Side-chain swaps in an antibody Fv against an AraC family regulator

The target was an AraC family transcriptional regulator from Enterobacteriaceae, possibly a single domain of it: SPEAIKNSLAVAFLTKIIYQWICLMHAVGKKDPQRRQIEKLIATLHASLQQRWSVADMAATIPCSEAWLRRLFLRYTGKTPKEYYLNARLDLALSLLKQ

The starting Fv, with its heavy chain (HC) and light chain (LC) each numbered sequentially, was: VH: EVQLQQSGPELVKPGASVKVSCKASGYTFLVHYMYWVKQSHGKSLEWIGYIDPDTGYTSYNQKFKGKATLTVDKSSSTAFMHLNSLTSEDSAVYYCARDSSYEPVIMYYWGQGTSVTVSS VL: DIVLTQSPASLAVSLGQRATISCKASQSLEIGNDYFLNWYQQKPGQPPKLLIYAADKLASAIPARFSGSGSGTDFTLNIHPVQEEDAATYYCQQEYPKPYTFGGGTKLEIK

Computed backbone of the complex, before any changes:
């Protein structure tokens, strides 16, 4: 029936899109695992900005040395871990004041 | 311009204590760790520890645990190092240092140094 | 603790010639393509001054006659051509594992 053919084409189309997404994510992760590490930590920081975070706490999350963490943050954000974190907390505070 | 201004020379007797200060200017004090370094006469440099001025968190070289205590005064943007139970082996020039904002270097900006002399 | 062994302990070099200073670490300072070895210059009565970071990267405002090289455990500082203002003591320093450590220093004199 025309309905069954239309449904089969939609499934094939979605399967292709999903496969293309999987390939892209695998290629990105394979190409830059350091970026993935830092992005995970940054997401964790943003989810818990009201908690106090030392640079030592941040490094322990990955885990890695503080020196390595510093290199990751400078490379991928242009800021030290402490500067990034304090700027993010300031932005949150400013956002809350606008409410 | 980043500046780290340390307190003046100290001449002290064995068994005494001394507190070296490092006043920071030209940047946001809370954003950067403060590192402390010892340089004995005719010897190399030794890392003592650091302090995070924002949280008060400290990390020490095990060699200096019990000898040095690091603190800050946020209102005056000043870091302090307290040395207790001084002996002649503590005679040295002591430096404070701050990390870079742009390079991956933990000891980039240095104070002028504070000479501590322990003599009987 | 990582021991950084510098050689020579001192050297004298004529103006315009090359000075070569070695730093050997007791453990690798290399992770991937990143190196955790810095070079400092110190003149009498002054604090250390950063010259080279990450083994081979020139610090801001440092003349190009300073260069660093090496990998793993073996690192080198080169000064070419040597000038009068280069008379100083040079230290390597590692910042990967705590405690952070320095080499014993190399005193450069101008003949």
């Amino acid at each position: 029936s025309p309905e069954a053919i239309k449904n089969s084409l939609a499934v094939a189309f979605l399967t292709k899109i999903i496969y293309q997404w999987i390939c892209l994510m695998h290629a990105v992760g394979k190409k830059d695992p350091q970026r993935r590490q830092i992005e995970k930590l940054i997401a964790t920081l943003h989810a818990s900005l009201q908690q106090r975070w030392s640079v030592a706490d941040m490094a322990a999350t990955i885990p890695c040395s503080e020196a390595w963490l510093r290199r990751l943050f400078l490379r991928y954000t242009g800021k030290t871990p402490k500067e990034y974190y304090l700027n993010a907390r300031l932005d949150l505070a400013l956002s809350l004041l606008k409410q | 311009e980043v500046q780290l201004q340390q307190s003046g020379p100290e001449l002290v007797k064995p068994g005494a204590s001394v507190k070296v200060s490092c006043k920071a200017s030209g940047y946001t004090f809370l954003v950067h760790y403060m590192y402390w370094v010892k340089q004995s006469h005719g010897k190399s440099l030794e890392w003592i520890g650091y302090i995070d001025p924002d949280t008060g968190y400290t990390s020490y070289n095990q060699k200096f645990k019990g000898k040095a205590t690091l603190t800050v005064d946020k209102s005056s943007s000043t870091a302090f190092m307290h040395l207790n139970s001084l002996t002649s082996e503590d005679s040295a020039v002591y430096y404070c240092a701050r990390d870079s904002s742009y390079e991956p270097v933990i000891m980039y900006y240095w104070g002028q140094g504070t000479s501590v002399t322990v003599s009987s | 603790d990582i021991v950084l062994t510098q050689s020579p302990a001192s050297l004298a070099v004529s103006l315009g010639q090359r000075a070569t200073i070695s730093c050997k670490a007791s453990q690798s300072l290399e992770i991937g393509n990143d190196y955790f070895l810095n070079w400092y210059q110190q003149k009498p009565g002054q604090p250390p001054k950063l010259l080279i970071y990450a083994a081979d990267k020139l610090a801001s405002a440092i003349p190009a006659r300073f260069s660093g090289s090496g990998s793993g455990t073996d690192f080198t500082l080169n000064i070419h051509p040597v000038q009068e203002e280069d008379a100083a003591t040079y230290y390597c320093q590692q910042e990967y594992p705590k405690p952070y450590t320095f080499g014993g220093g190399t005193k450069l004199e101008i003949k």

All structures and binding effects here were computed, and none was measured.

Round 1 put phenylalanine in place of HC Ser100, in CDR-H3, whose backbone hydrogen-bonded to target Arg70. Predicted binding after this swap was worse than that of the starting design, which remained the baseline. No reliable pose emerged, perhaps because the ring was too bulky there.

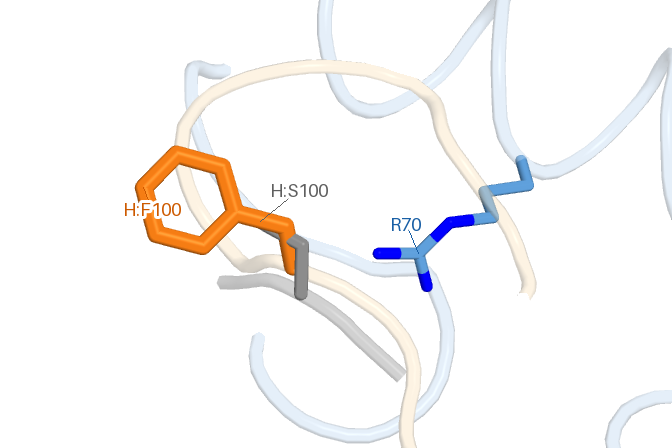
Phenylalanine in place of HC Ser100 near target Arg70, with the old side chain gray, the new one orange and target residues blue. These views use one predicted model apiece and draw its polar contacts as dashes; the text goes by what most predictions agree on, which may be fewer bonds.

Round 2 put glutamate in place of LC Asp34, a CDR-L1 residue that lay against target Trp68 and formed salt bridges with Arg71 and Arg75. The result was a predicted improvement in binding, and this became the baseline. Glutamate kept those contacts, while HC Tyr57 gained packing against target Ser54. The longer acid may have reached the arginines more comfortably.

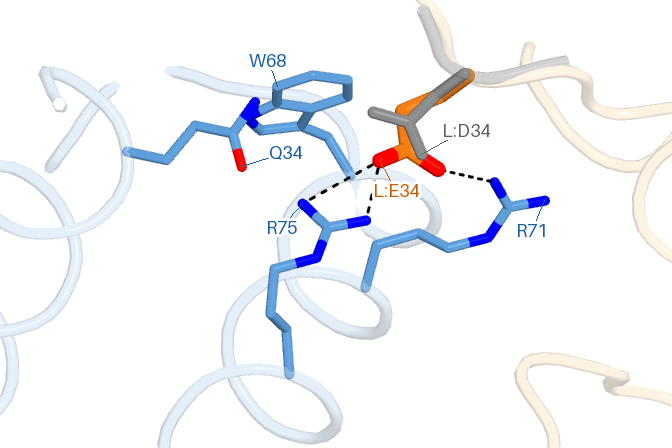
Glutamate in place of LC Asp34, with target Gln34, Trp68, Arg71 and Arg75.

Round 3 combined threonine in place of HC Ser100, the backbone partner of target Arg70, with serine in place of LC Glu34, which met target Trp68, Arg71 and Arg75. The pair badly hurt predicted binding, and the complex could not be placed with confidence. Losing the charge was a plausible cause, though the branched threonine could have contributed.

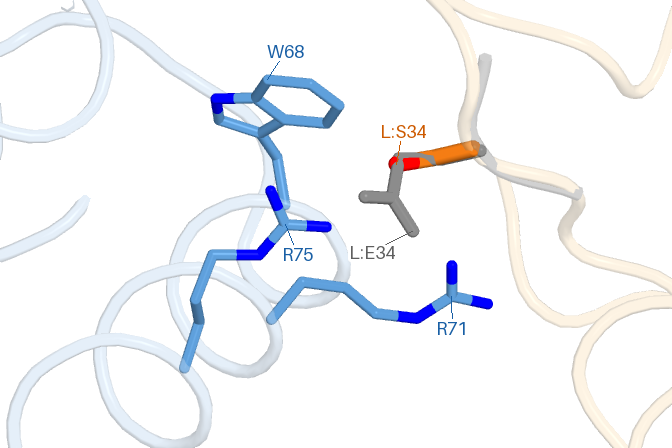
Serine in place of LC Glu34, with target Trp68, Arg71 and Arg75.

Round 4 tried serine in place of HC Asp99, which packed and formed a salt bridge with target Arg70, and tyrosine in place of LC Glu95, a CDR-L3 residue grazing target Ala67 and Arg71. With these swaps, the complex was expected to be far less stable. No dependable pose was found. Each swap removed an acid near an arginine, so either could have been responsible.

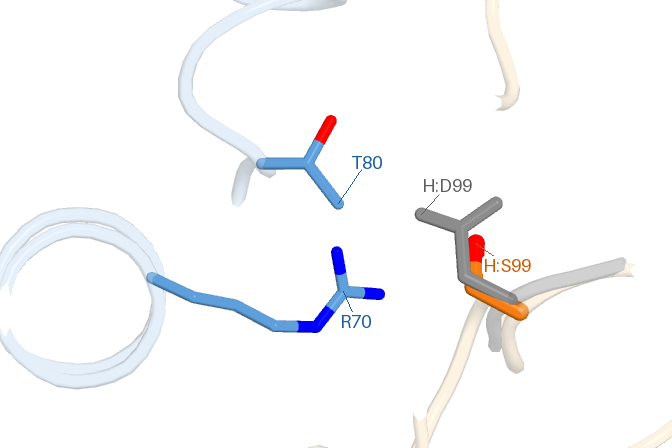
Serine in place of HC Asp99, overlaid on the earlier pose, with target Arg70 and Thr80.

Round 5 put aspartate in place of both LC Tyr35, whose backbone hydrogen-bonded to target Arg71, and LC Glu95, at the fringe of target Ala67 and Arg71. Modelled binding afterward fell below the baseline's. The hydrogen bond disappeared, and LC Asp95 only brushed target Ala67. A looser hold on Arg71 may have explained it.

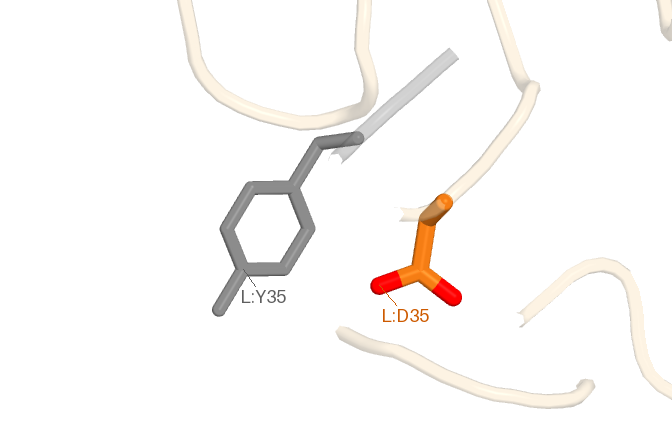
Aspartate in place of LC Tyr35, with no target residue close enough to draw.

Round 6 introduced tryptophan in place of HC Glu103, which by then only skimmed target Arg70 and Leu74. What came out was a steep decline in predicted binding, with no trustworthy pose. A large ring may not have fitted, or the acid may have complemented the nearby arginines from a distance.

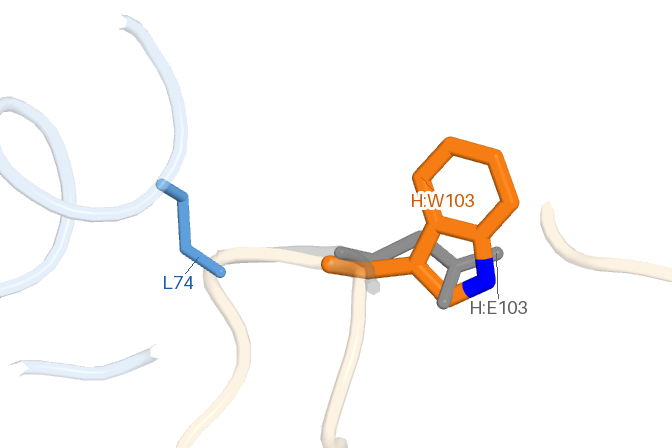
Tryptophan in place of HC Glu103, with target Leu74.

Round 7 concerned phenylalanine in place of HC Tyr33, in CDR-H1, which packed against target Val55 and hydrogen-bonded to its backbone. This greatly hurt computed binding and left the pose uncertain. Only the hydroxyl had gone, suggesting that a purely nonpolar ring suited this polar spot poorly.

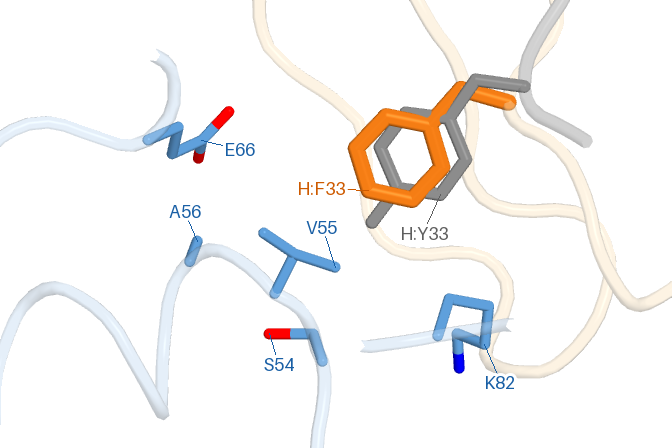
Phenylalanine in place of HC Tyr33, with target Ser54, Val55, Ala56, Glu66 and Lys82.

Round 8 used glycine in place of LC Ala55, a CDR-L2 residue with no consistent target contact. Given this swap, the complex was predicted to be more stable, and it was carried forward. Glycine made no lasting contact either, so the contacts did not explain the gain.

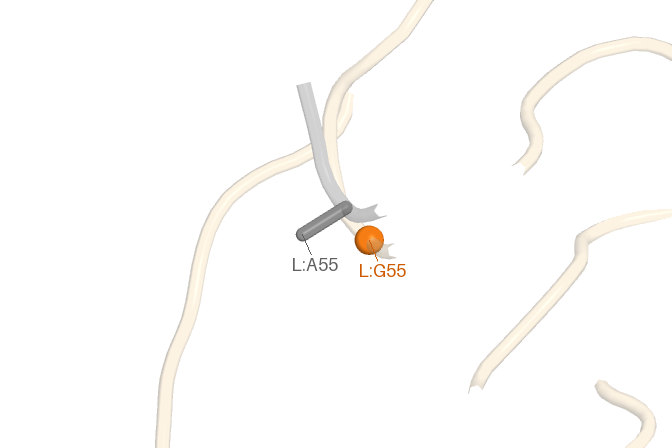
Glycine in place of LC Ala55, with no target residue close enough to draw.

Round 9 paired isoleucine in place of HC Leu30, which grazed target Lys82 and Leu86, with aspartate in place of HC Tyr33, which hydrogen-bonded to target Val55 and packed against it and Lys82. Predicted binding beat the baseline's, and both swaps were kept. HC Ile30 settled against target Leu86, while HC Asp33 only brushed Val55 and Arg70. HC Thr55 and Ile106 gained packing with target Ser54 and Arg70, respectively, although HC Asp54 and Ser100 lost backbone hydrogen bonds to target Arg52 and Arg70. Neither swap could be credited alone. Tyrosine's hydrogen bond was evidently dispensable here, and an acid may have suited the basic surroundings better than phenylalanine had.

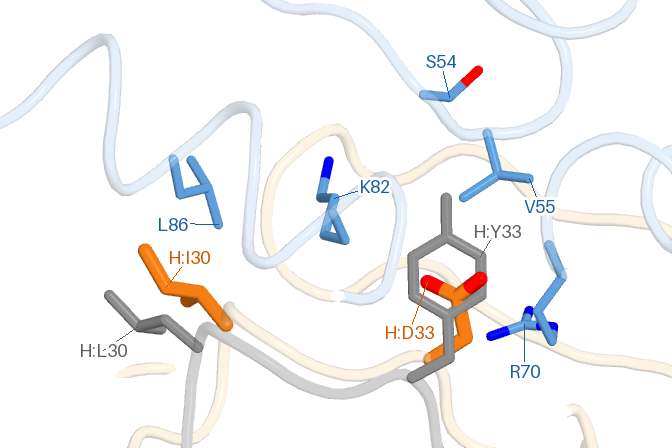
Aspartate in place of HC Tyr33 and isoleucine in place of HC Leu30, with target Ser54, Val55, Arg70, Lys82 and Leu86.

Round 10 brought methionine in place of HC Asp54, the CDR-H2 salt-bridge partner of target Arg52 and Lys82, and tyrosine in place of HC Ile106, which rested against target Arg70. The outcome was a large drop in predicted binding, without a credible pose. Lost charge pairing, crowding at Arg70, or both could have been behind it.

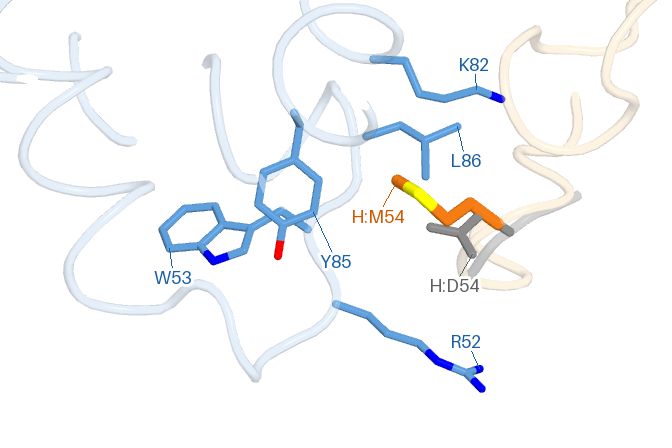
Methionine in place of HC Asp54, with target Arg52, Trp53, Lys82, Tyr85 and Leu86.

Round 11 involved phenylalanine in place of HC Tyr50, which packed and hydrogen-bonded with target Glu66, and histidine in place of HC Tyr102, which grazed target Leu74. Together they hurt modelled binding. Histidine still grazed Leu74, but phenylalanine scarcely reached Glu66. HC Asp54 traded its salt bridge to target Arg52 for a backbone hydrogen bond, and HC Ile106 lost its packing. The missing hydroxyl at HC 50 was a likely contributor, though it was not tested alone.

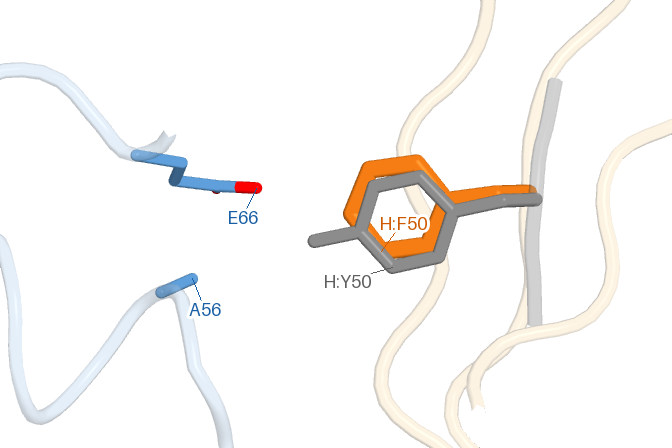
Phenylalanine in place of HC Tyr50, with target Ala56 and Glu66.

Round 12 placed glycine in place of LC Glu34, still engaged with target Trp68, Arg71 and Arg75. With that swap, the complex was computed to be less stable. Glycine hardly met Arg71, and although LC Ile31 picked up packing against Trp68, this apparently could not replace the acid's packing and salt bridges.

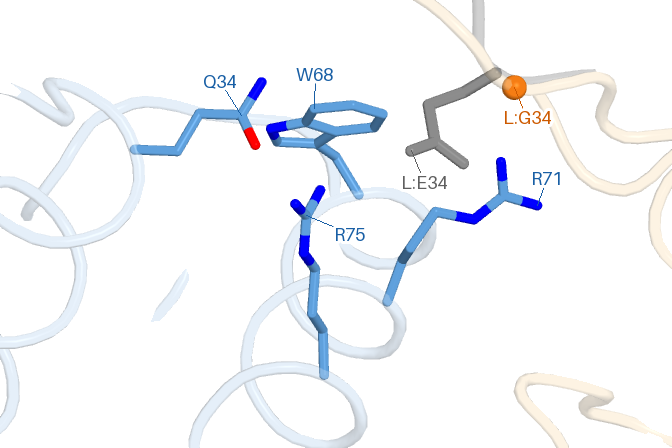
Glycine in place of LC Glu34, with target Gln34, Trp68, Arg71 and Arg75.

Round 13 tried glycine in place of HC Ile106, which packed against target Arg70, and aspartate in place of LC Glu95, which just reached target Ala67. Predicted binding ended up far below the baseline's. Glycine had no persistent contact, and aspartate only skimmed Ala67 and Arg71. Lost packing or a floppier CDR-H3 may have mattered, but the shorter acid had also featured in the round 5 decline.

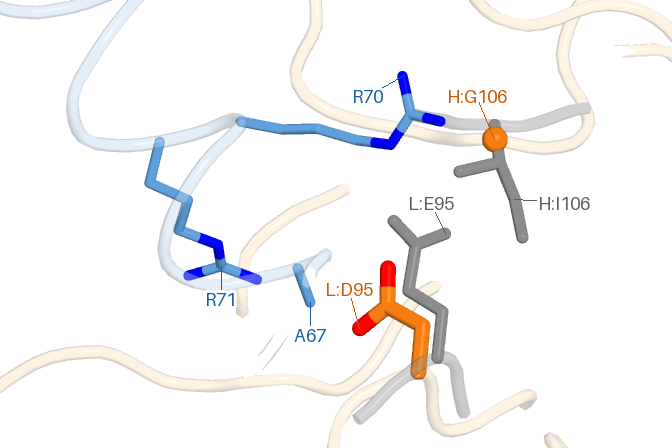
Aspartate in place of LC Glu95 and glycine in place of HC Ile106, with target Ala67, Arg70 and Arg71.

Round 14 introduced threonine in place of HC His32, which leaned on target Glu83, and leucine in place of HC Val105, which brushed target Arg70. A sharp decline in computed binding followed. Neither newcomer held a target contact, and HC Ile106 lost its packing on Arg70. These losses seemingly outweighed a new salt bridge between LC Glu95 and target Arg71.

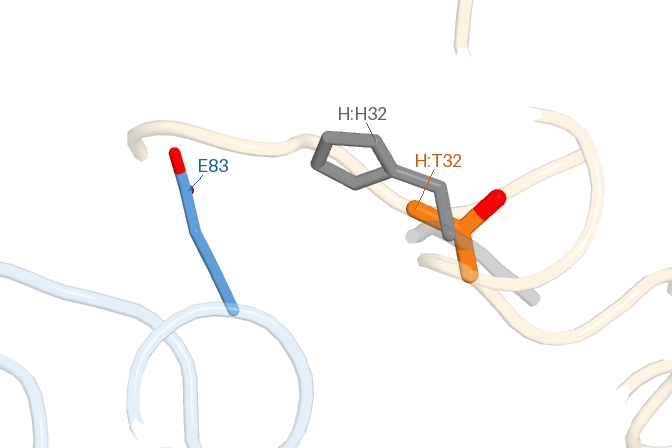
Threonine in place of HC His32, with target Glu83.

Round 15 took alanine in place of HC Ile106, the packing partner of target Arg70, and aspartate in place of LC Tyr35, whose backbone bonded to target Arg71. Predicted binding hardly changed, and the baseline stayed. Alanine only grazed Arg70, but aspartate kept the backbone bond, which needs no particular side chain. New hydrogen bonds, from HC Asp54 to target Arg52 and LC Glu34 to target Gln34, may have compensated, along with LC Ile31 packing against target Trp68. This tolerance cast more suspicion on LC Asp95 in rounds 5 and 13, without isolating it.

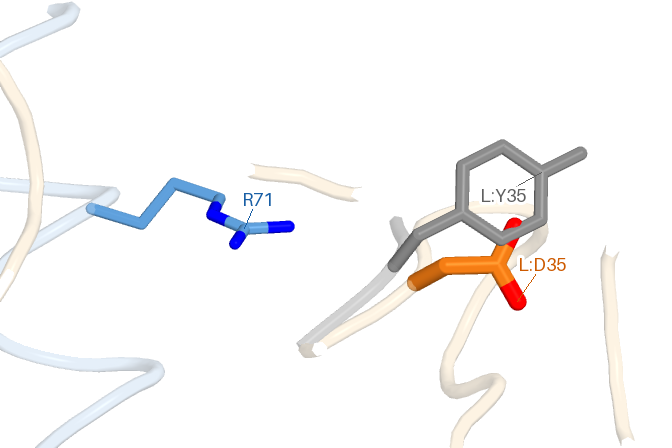
Aspartate in place of LC Tyr35, with target Arg71.

The best design came from round 9 and carried HC Ile30, HC Asp33, LC Glu34 and LC Gly55. Its predicted binding was far better than the start's, with moderate confidence in the modelled interface.

Its sequence was: VH: EVQLQQSGPELVKPGASVKVSCKASGYTFIVHDMYWVKQSHGKSLEWIGYIDPDTGYTSYNQKFKGKATLTVDKSSSTAFMHLNSLTSEDSAVYYCARDSSYEPVIMYYWGQGTSVTVSS VL: DIVLTQSPASLAVSLGQRATISCKASQSLEIGNEYFLNWYQQKPGQPPKLLIYAGDKLASAIPARFSGSGSGTDFTLNIHPVQEEDAATYYCQQEYPKPYTFGGGTKLEIK

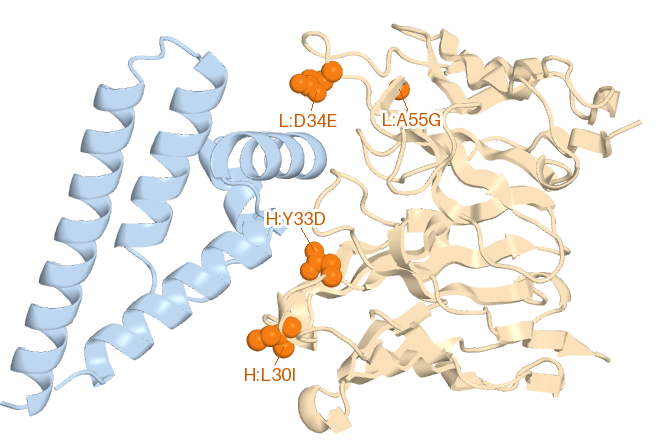
The whole final complex, with the target pale blue, the binder pale orange and side chains that differ from the start as orange spheres.

Overall, the predictions favored acids facing the target's basic residues: LC Glu34 at Arg71 and Arg75, HC Asp99 at Arg70, and HC Asp52 and Asp54 at Lys82, with the latter also reaching Arg52. LC 34 had the most direct support, preferring glutamate to aspartate or glycine. Target Glu66 was met by the HC Tyr50 hydroxyl and by LC Lys98. Packing came from HC Ile30, Val31 and His32 around target Glu83 and Leu86, and from LC Phe36 against target Ala67, Trp68 and Arg71, although several of these residues were never varied.

The predictions argued against removing interface acids, putting bulky rings at HC 100 or 103, or using phenylalanine at HC 33. On the weaker evidence of paired swaps, they also favored keeping HC His32, HC Tyr50 and LC Glu95, and avoiding glycine or tyrosine at HC 106.